Student: The target is 6-phosphogluconolactonase from Actinomycetota. Its site comprises the N-terminal strand and nearby helices and loops, mostly from the C-terminal region.

Target sequence: MRLIVHDTPEDTSRAVAERIAGLAREADDRFTLGLSGGTTPAPAYRILAGTDLDWDRIDLWVSDERWVPWDHERSNGRMAMDVLAGPVGARLLRPPYGDGTDPDRSAAGYEEMLRQVLDDRRPDVIHLGMGDDGHTASLFPGTQALEEWHRWVVANWVPEQSEFRITSTYPLIWSARVVIVQAHGAGKAAALRDSFAGLTPAGKLGGGDAAVEWHVDRAAASLLD

Starting minibinder, 63 residues: MTVTVNEDSESEHALQKEFLKALAIIKETDEPVQVVFDFGDGVTPTPEQMKLVSKLIKEWKKL

Structure prediction before any mutation:
Amino acid sequence: MRLIVHDTPEDTSRAVAERIAGLAREADDRFTLGLSGGTTPAPAYRILAGTDLDWDRIDLWVSDERWVPWDHERSNGRMAMDVLAGPVGARLLRPPYGDGTDPDRSAAGYEEMLRQVLDDRRPDVIHLGMGDDGHTASLFPGTQALEEWHRWVVANWVPEQSEFRITSTYPLIWSARVVIVQAHGAGKAAALRDSFAGLTPAGKLGGGDAAVEWHVDRAAASLLD
Amino acid sequence: MTVTVNEDSESEHALQKEFLKALAIIKETDEPVQVVFDFGDGVTPTPEQMKLVSKLIKEWKKL
């Protein structure tokens, strides 16, 4: 495991984008990139959109998603489309939504899409955030998805938000080649401390074969002891 | 710049030297600097390693 501490959120986002781009250039054939939502990762994705990567060889997907229509403002897939996949013309794999499906069927269908694209290969990079409660993807403290040992993707009920999430699980995340966790600001400092003490869902990302890299700013690292 | 923290080093003295070099570079450059703590593959940092990381981050903040 590595902890990379940067001066600012902007420096952190630049370093994450450069790290992902470097890994994509080293790939022999295809490259897969799992994206996270929210305000933390979007700047890194805008930087990636300005690179000269061979986007025809890159498959984008989302590590978690809100159970909402694809054009909804809260959709992680919509953000990923708007700031990265659309501008560069890359394929973006998204959990199915609409008539004739439900959260469990969507999770199962999304897992099948990911398995077909990977064709027994490991995910190359999964990019994750961390919440103030130490959640990552949609693996929230005290929720059922934390206990999944076999499925790659599940529907997870999040009581605090009264909604389903479609989320990557530990079996999927642990199987990646590289996991990049990005967190900024003093508001993340307690969760980062607790995660490094093994007390949060994000603290368990090192439980498998993935090379885990934490990219944080100085403010987020302020309570490590 | 990279500072390596692992189980097999003469850890505090060697790590202190590397961090003092990093602090000197930080003082002399206008460019962004990153500090990398490498705990090794599949390894969760120990409480002792985290105390050392915390000490080094505190010294960096004084700059």

How do they meet?

Tutor: The binder's second strand pairs with the target's N-terminal strand, while its second helix rests against the neighbouring surface. Every structure here, and every judgment that binding rises, falls or holds, is computed rather than measured. Each variant is compared with the best design so far, the reference.

Student: How does binder mutation Ile57Trp compare with the start?

Tutor: It probably underperforms by a wide margin. Ile57, in the second helix, nestles against target Val5 and Ala221. With tryptophan, no reliable binding arrangement emerges, perhaps because the ring is too bulky.

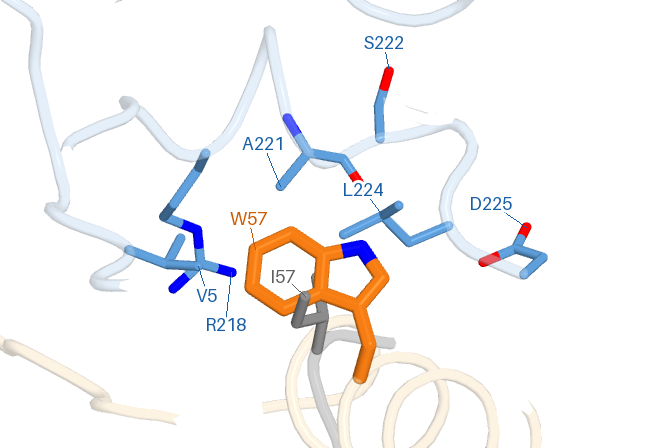
Ile57Trp, with the old side chain gray, the new one orange, and target residues including Val5 and Ala221 blue. Dashes in these pictures mark polar contacts in a single prediction; the text follows the consensus of the predictions, so the two can differ.

Student: Should I expect Gln34Ser to boost binding?

Tutor: Yes, a boost is predicted, and this becomes the reference. On the pairing strand, glutamine lies against target Ile4 and His6; serine gives up Ile4 but hydrogen-bonds to His6. Binder Val33 also gains a backbone hydrogen bond with target Asp7, and binder Lys58 a salt bridge with target Asp225. The short polar side chain may let the strands pair further.

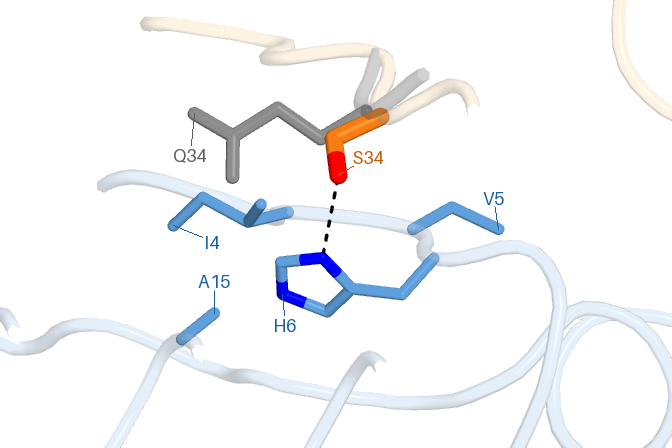
Gln34Ser beside target Ile4, Val5 and His6.

Student: Which direction does binding move with Phe39Leu and Lys58Glu?

Tutor: It stays about flat in the prediction, so neither is kept. Leucine preserves the strand's backbone bond to target Met1. Glutamate loses the helix's salt bridge with target Asp225, while contacts appear elsewhere, including binder Val53 against target Leu224. That bridge may be dispensable, or the changes may offset each other.

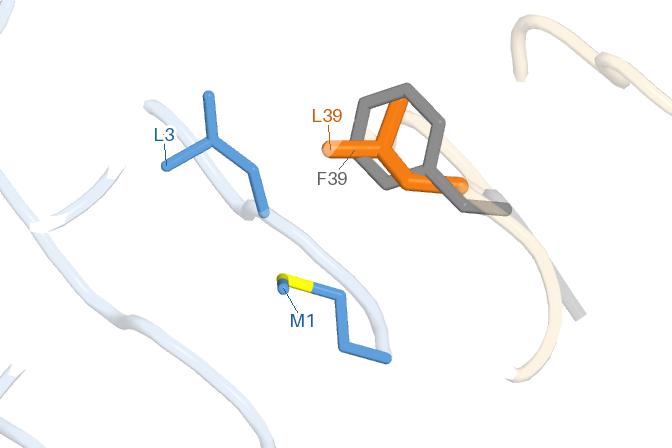
Phe39Leu beside target Met1 and Leu3.

Student: Is Ser34Gly bad news for binding?

Tutor: Yes, predicted binding falls sharply. Glycine has no hydroxyl to offer target His6, and binder Val33 loses its hydrogen bonds to target Asp7. Added flexibility may also loosen the strand.

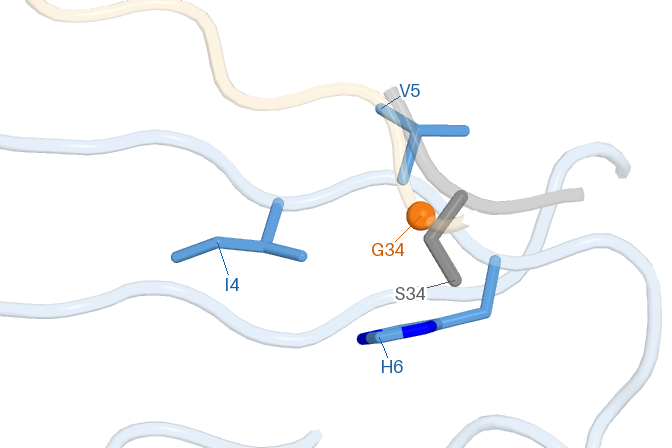
Ser34Gly beside target Ile4, Val5 and His6.

Student: How do Ser54Leu and Trp60Arg together compare with the reference?

Tutor: They probably underperform it badly. In the reference helix, Ser54 hydrogen-bonds to the backbone of target Asp225, and Trp60 leans on target Val5 and Arg218. The variant has no dependable docked structure. Leucine cannot make that bond, and arginine might repel Arg218, but their effects cannot be separated.

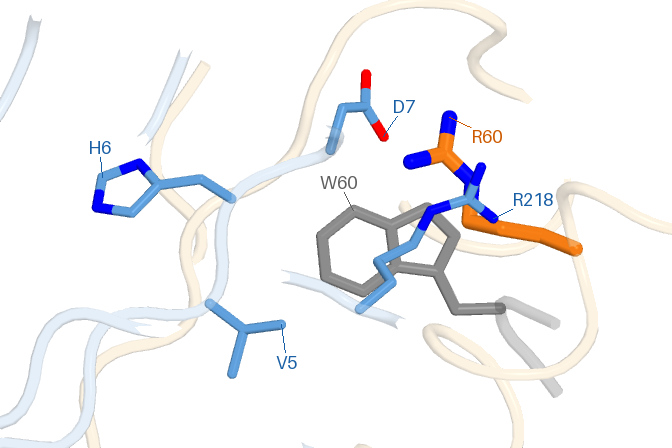
Trp60Arg, overlaid on the earlier design's pose, near target Val5, His6, Asp7 and Arg218.

Student: Should I expect a boost from Val36Tyr?

Tutor: No, expect a decline. Either side chain at this strand position touches target Ile4, so the ring adds no new partner, and binder Ser54 loses its packing against target Leu224. Valine's compact, strand-friendly shape may fit better.

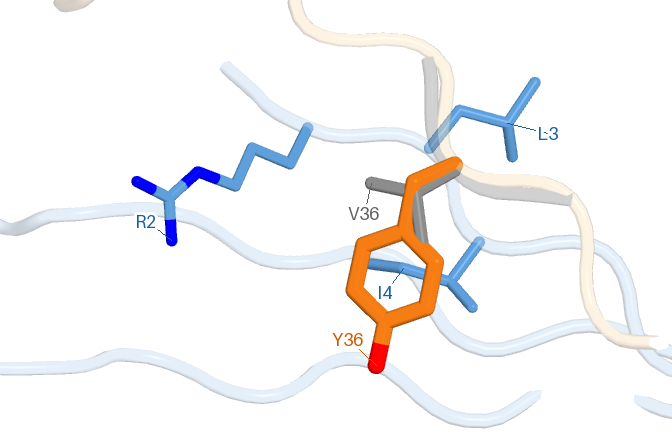
Val36Tyr beside target Arg2, Leu3 and Ile4.

Student: Which way does binding move with His13Asp?

Tutor: Upward in the prediction, so Asp13 joins Ser34 in the reference. Neither histidine nor aspartate at this first-helix position steadily touches the target. Elsewhere, binder Phe39 gains contact with target Leu3 and binder Ser54 bonds to the backbone of target Leu224, while other contacts, including binder Lys58's salt bridge, disappear. These shifts do not clearly explain the gain.

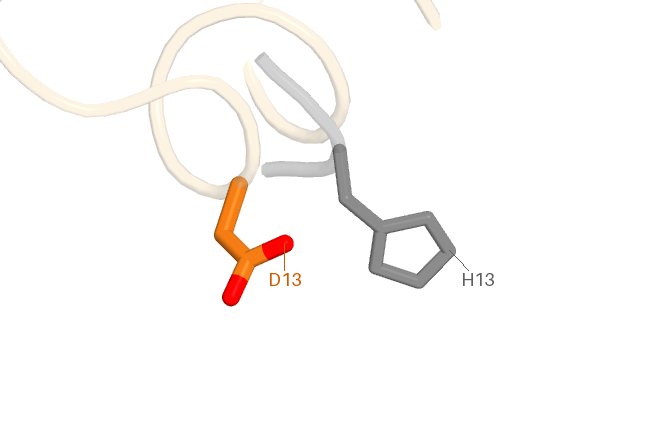
His13Asp, with no target residue near enough to draw.

Student: Is Phe37Tyr with Ser54Leu bad news?

Tutor: Yes, very bad for modelled binding. Tyrosine retains the strand's contacts with target Leu3 and Val5, whereas leucine trades the hydrogen bond to target Leu224 for packing. Binder Val33 loses its backbone pairing with target Asp7, and binder Ile57 leaves target Val5. Either serine's lost bond or a new hydroxyl among nonpolar residues could be responsible.

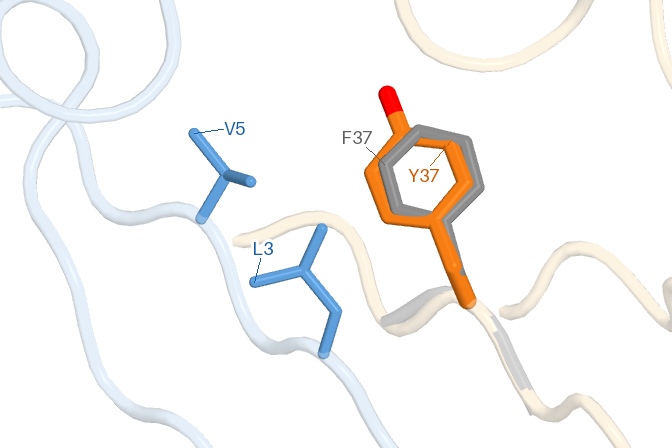
Phe37Tyr beside target Leu3 and Val5.

Student: How does Gly40Val fare against the reference?

Tutor: It probably falls far short. Gly40 ends the pairing strand with a backbone hydrogen bond to target Met1; valine makes no lasting contact. Glycine may permit a backbone shape that branched valine resists.

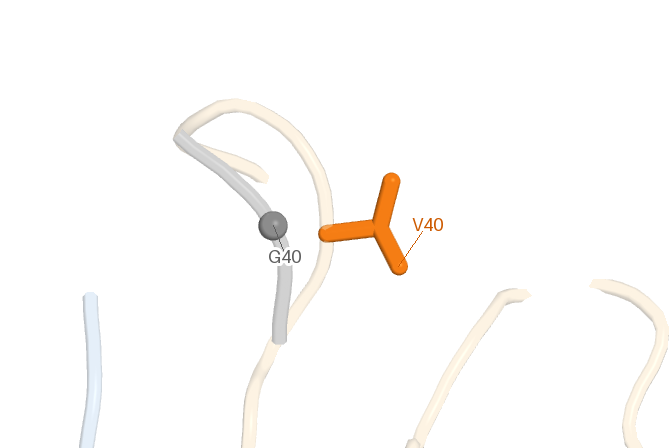
Gly40Val, with no target residue close enough to show.

Student: Is Met50Glu likely to boost binding?

Tutor: No, expect a steep decline. From the second helix, methionine packs against target Phe196 and Leu224, which glutamate only grazes. A charged group presumably suits this hydrophobic patch poorly.

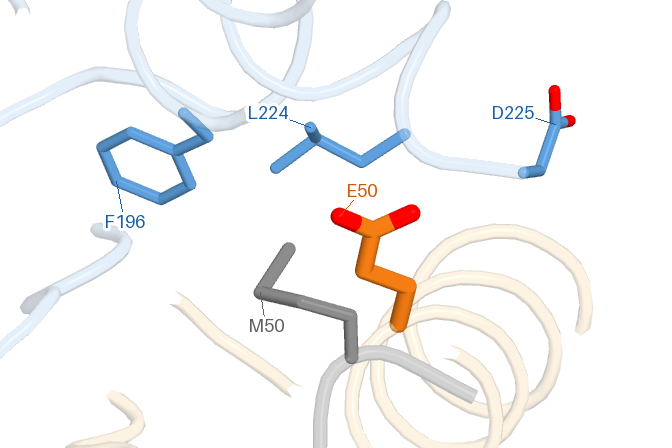
Met50Glu near target Phe196, Leu224 and Asp225.

Student: Where does binding go with Asp38Ser and Val53Ala?

Tutor: Downward, as computed. Asp38, on the strand, forms a salt bridge with target Arg2 that neutral serine cannot replace. Val53, on the helix, brushes target Leu3 and Leu224, and alanine loses even that. The missing charge pair is a plausible cause, though neither mutation is tested alone.

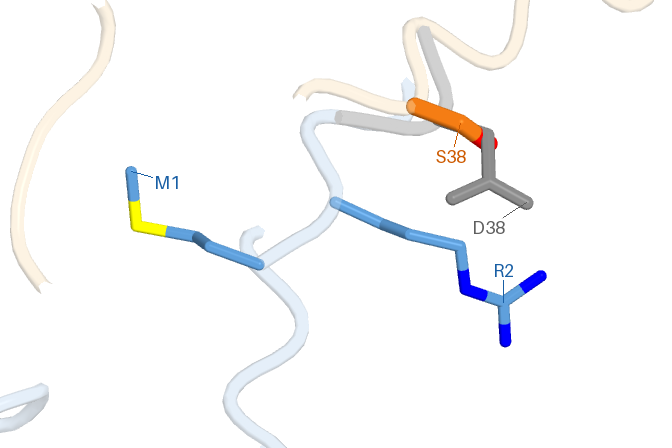
Asp38Ser beside target Met1 and Arg2.

Student: Are Ser34Asn and Phe37Tyr bad news together?

Tutor: Yes, a large loss is predicted. Ser34 hydrogen-bonds to target His6 and Phe37 covers target Leu3 and Val5, but the variant finds no convincing placement. Both variants containing Tyr37 fare poorly, yet each carries another mutation, so tyrosine's role remains uncertain.

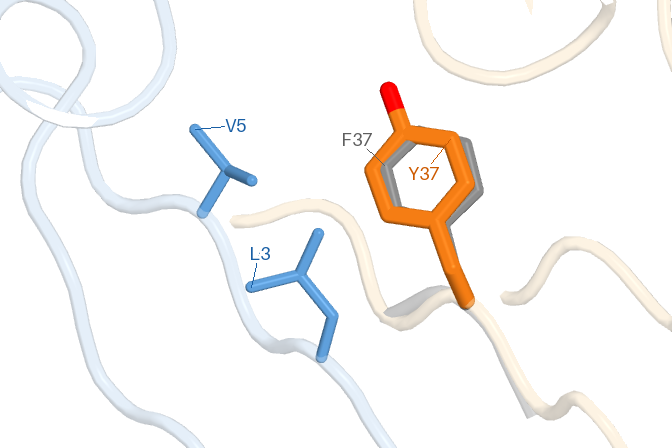
Phe37Tyr with target Leu3 and Val5.

Student: How do Phe19Tyr and Thr44Lys compare with the reference?

Tutor: They probably outperform it, and both are carried forward. Position 19, in the first helix, has no stable target contact before or after. In the loop, Thr44 has none either, while lysine just skims target Gly198 and Gly203. Binder Val43 gains a backbone bond with target Met1, and binder Ile57 and Trp60 pick up packing against target Ala221 and Asp7, respectively. The benefit may be indirect and cannot be assigned to either mutation.

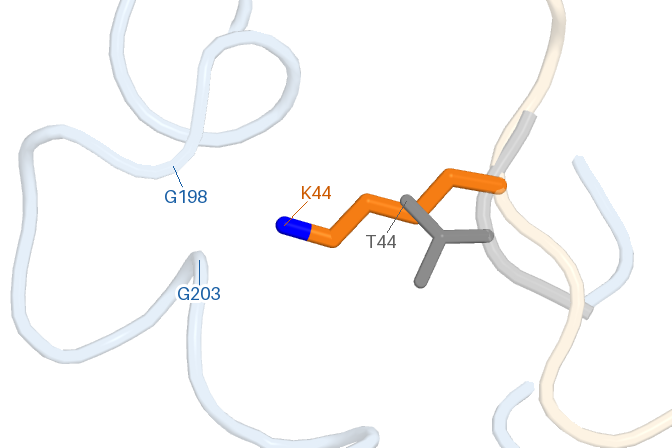
Thr44Lys near target Gly198 and Gly203.

Student: Should I expect Ile57Tyr to strengthen binding?

Tutor: No, expect a large decline. Tyrosine keeps target Ala221, reaches target Ser222 and hydrogen-bonds to the backbone of target Arg218, but abandons target Val5. Binder Val33 and Val43 also lose their backbone bonds at opposite ends of the pairing. As with tryptophan, a large ring here may push the partners out of alignment.

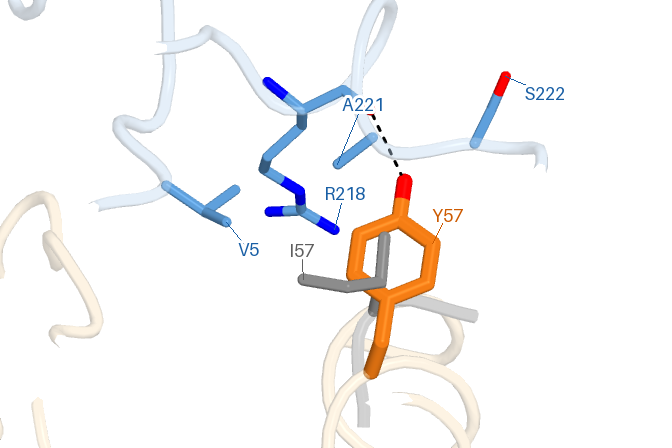
Ile57Tyr among target Val5, Arg218, Ala221 and Ser222.

Student: Which direction does binding take with Glu31Ile and Val43His?

Tutor: Downward, by prediction. Both sit in loops. Isoleucine loses glutamate's faint contact with target Asp7, while histidine keeps the backbone bond to target Met1. Asp7 also loses a hydrogen bond from binder Val33 and packing from binder Trp60, which may account for the decline.

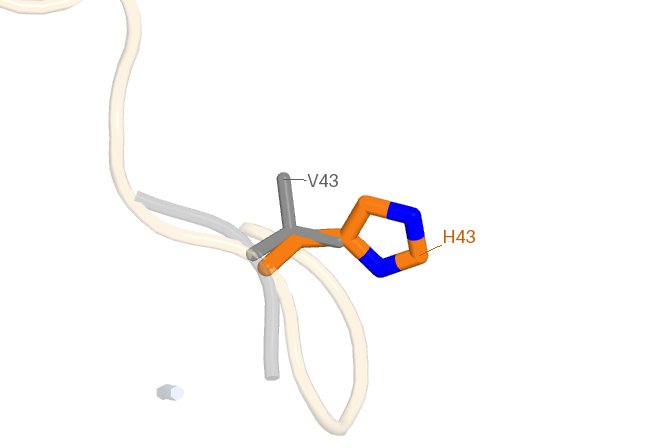
Val43His, with no target residue within drawing range.

Student: Which design is best overall?

Tutor: The one combining His13Asp, Phe19Tyr, Gln34Ser and Thr44Lys. It is predicted to bind far better than the start, with a confidently modelled interface.

Final sequence: MTVTVNEDSESEDALQKEYLKALAIIKETDEPVSVVFDFGDGVKPTPEQMKLVSKLIKEWKKL

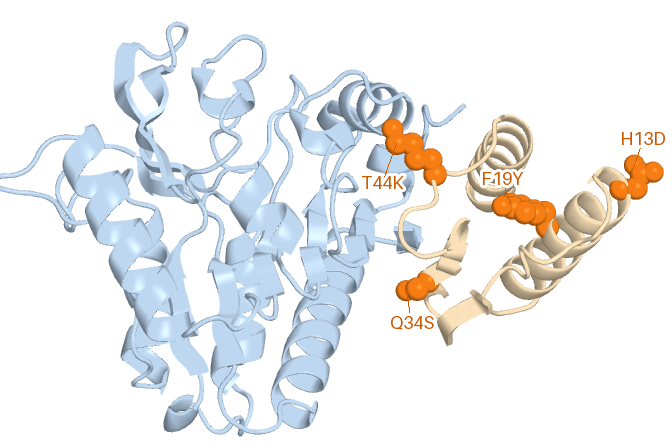
The final complex, with the target pale blue, the binder pale orange and side chains that differ from the start as orange spheres.

Student: What does this target want from a binder?

Tutor: The predictions favor extended backbone pairing, from binder Val33 at target Asp7 to binder Gly40 and Val43 at target Met1. Along that strand, they favor a small hydroxyl at 34 for target His6, valine at 36 for target Ile4, a nonpolar ring at 37 for target Leu3 and Val5, probably an acid at 38 for target Arg2, and glycine at 40.

On the binder's helix, they favor hydrophobic Met50 against target Phe196 and Leu224, and aliphatic Ile57 against target Val5 and Ala221. Hydrogen-bonding Ser54 and aromatic Trp60 seem worth keeping, though their evidence, like that for 37 and 38, comes from paired mutations. The predictions disfavor large rings at 36 or 57, glycine at 34, valine at 40 and a negative charge at 50.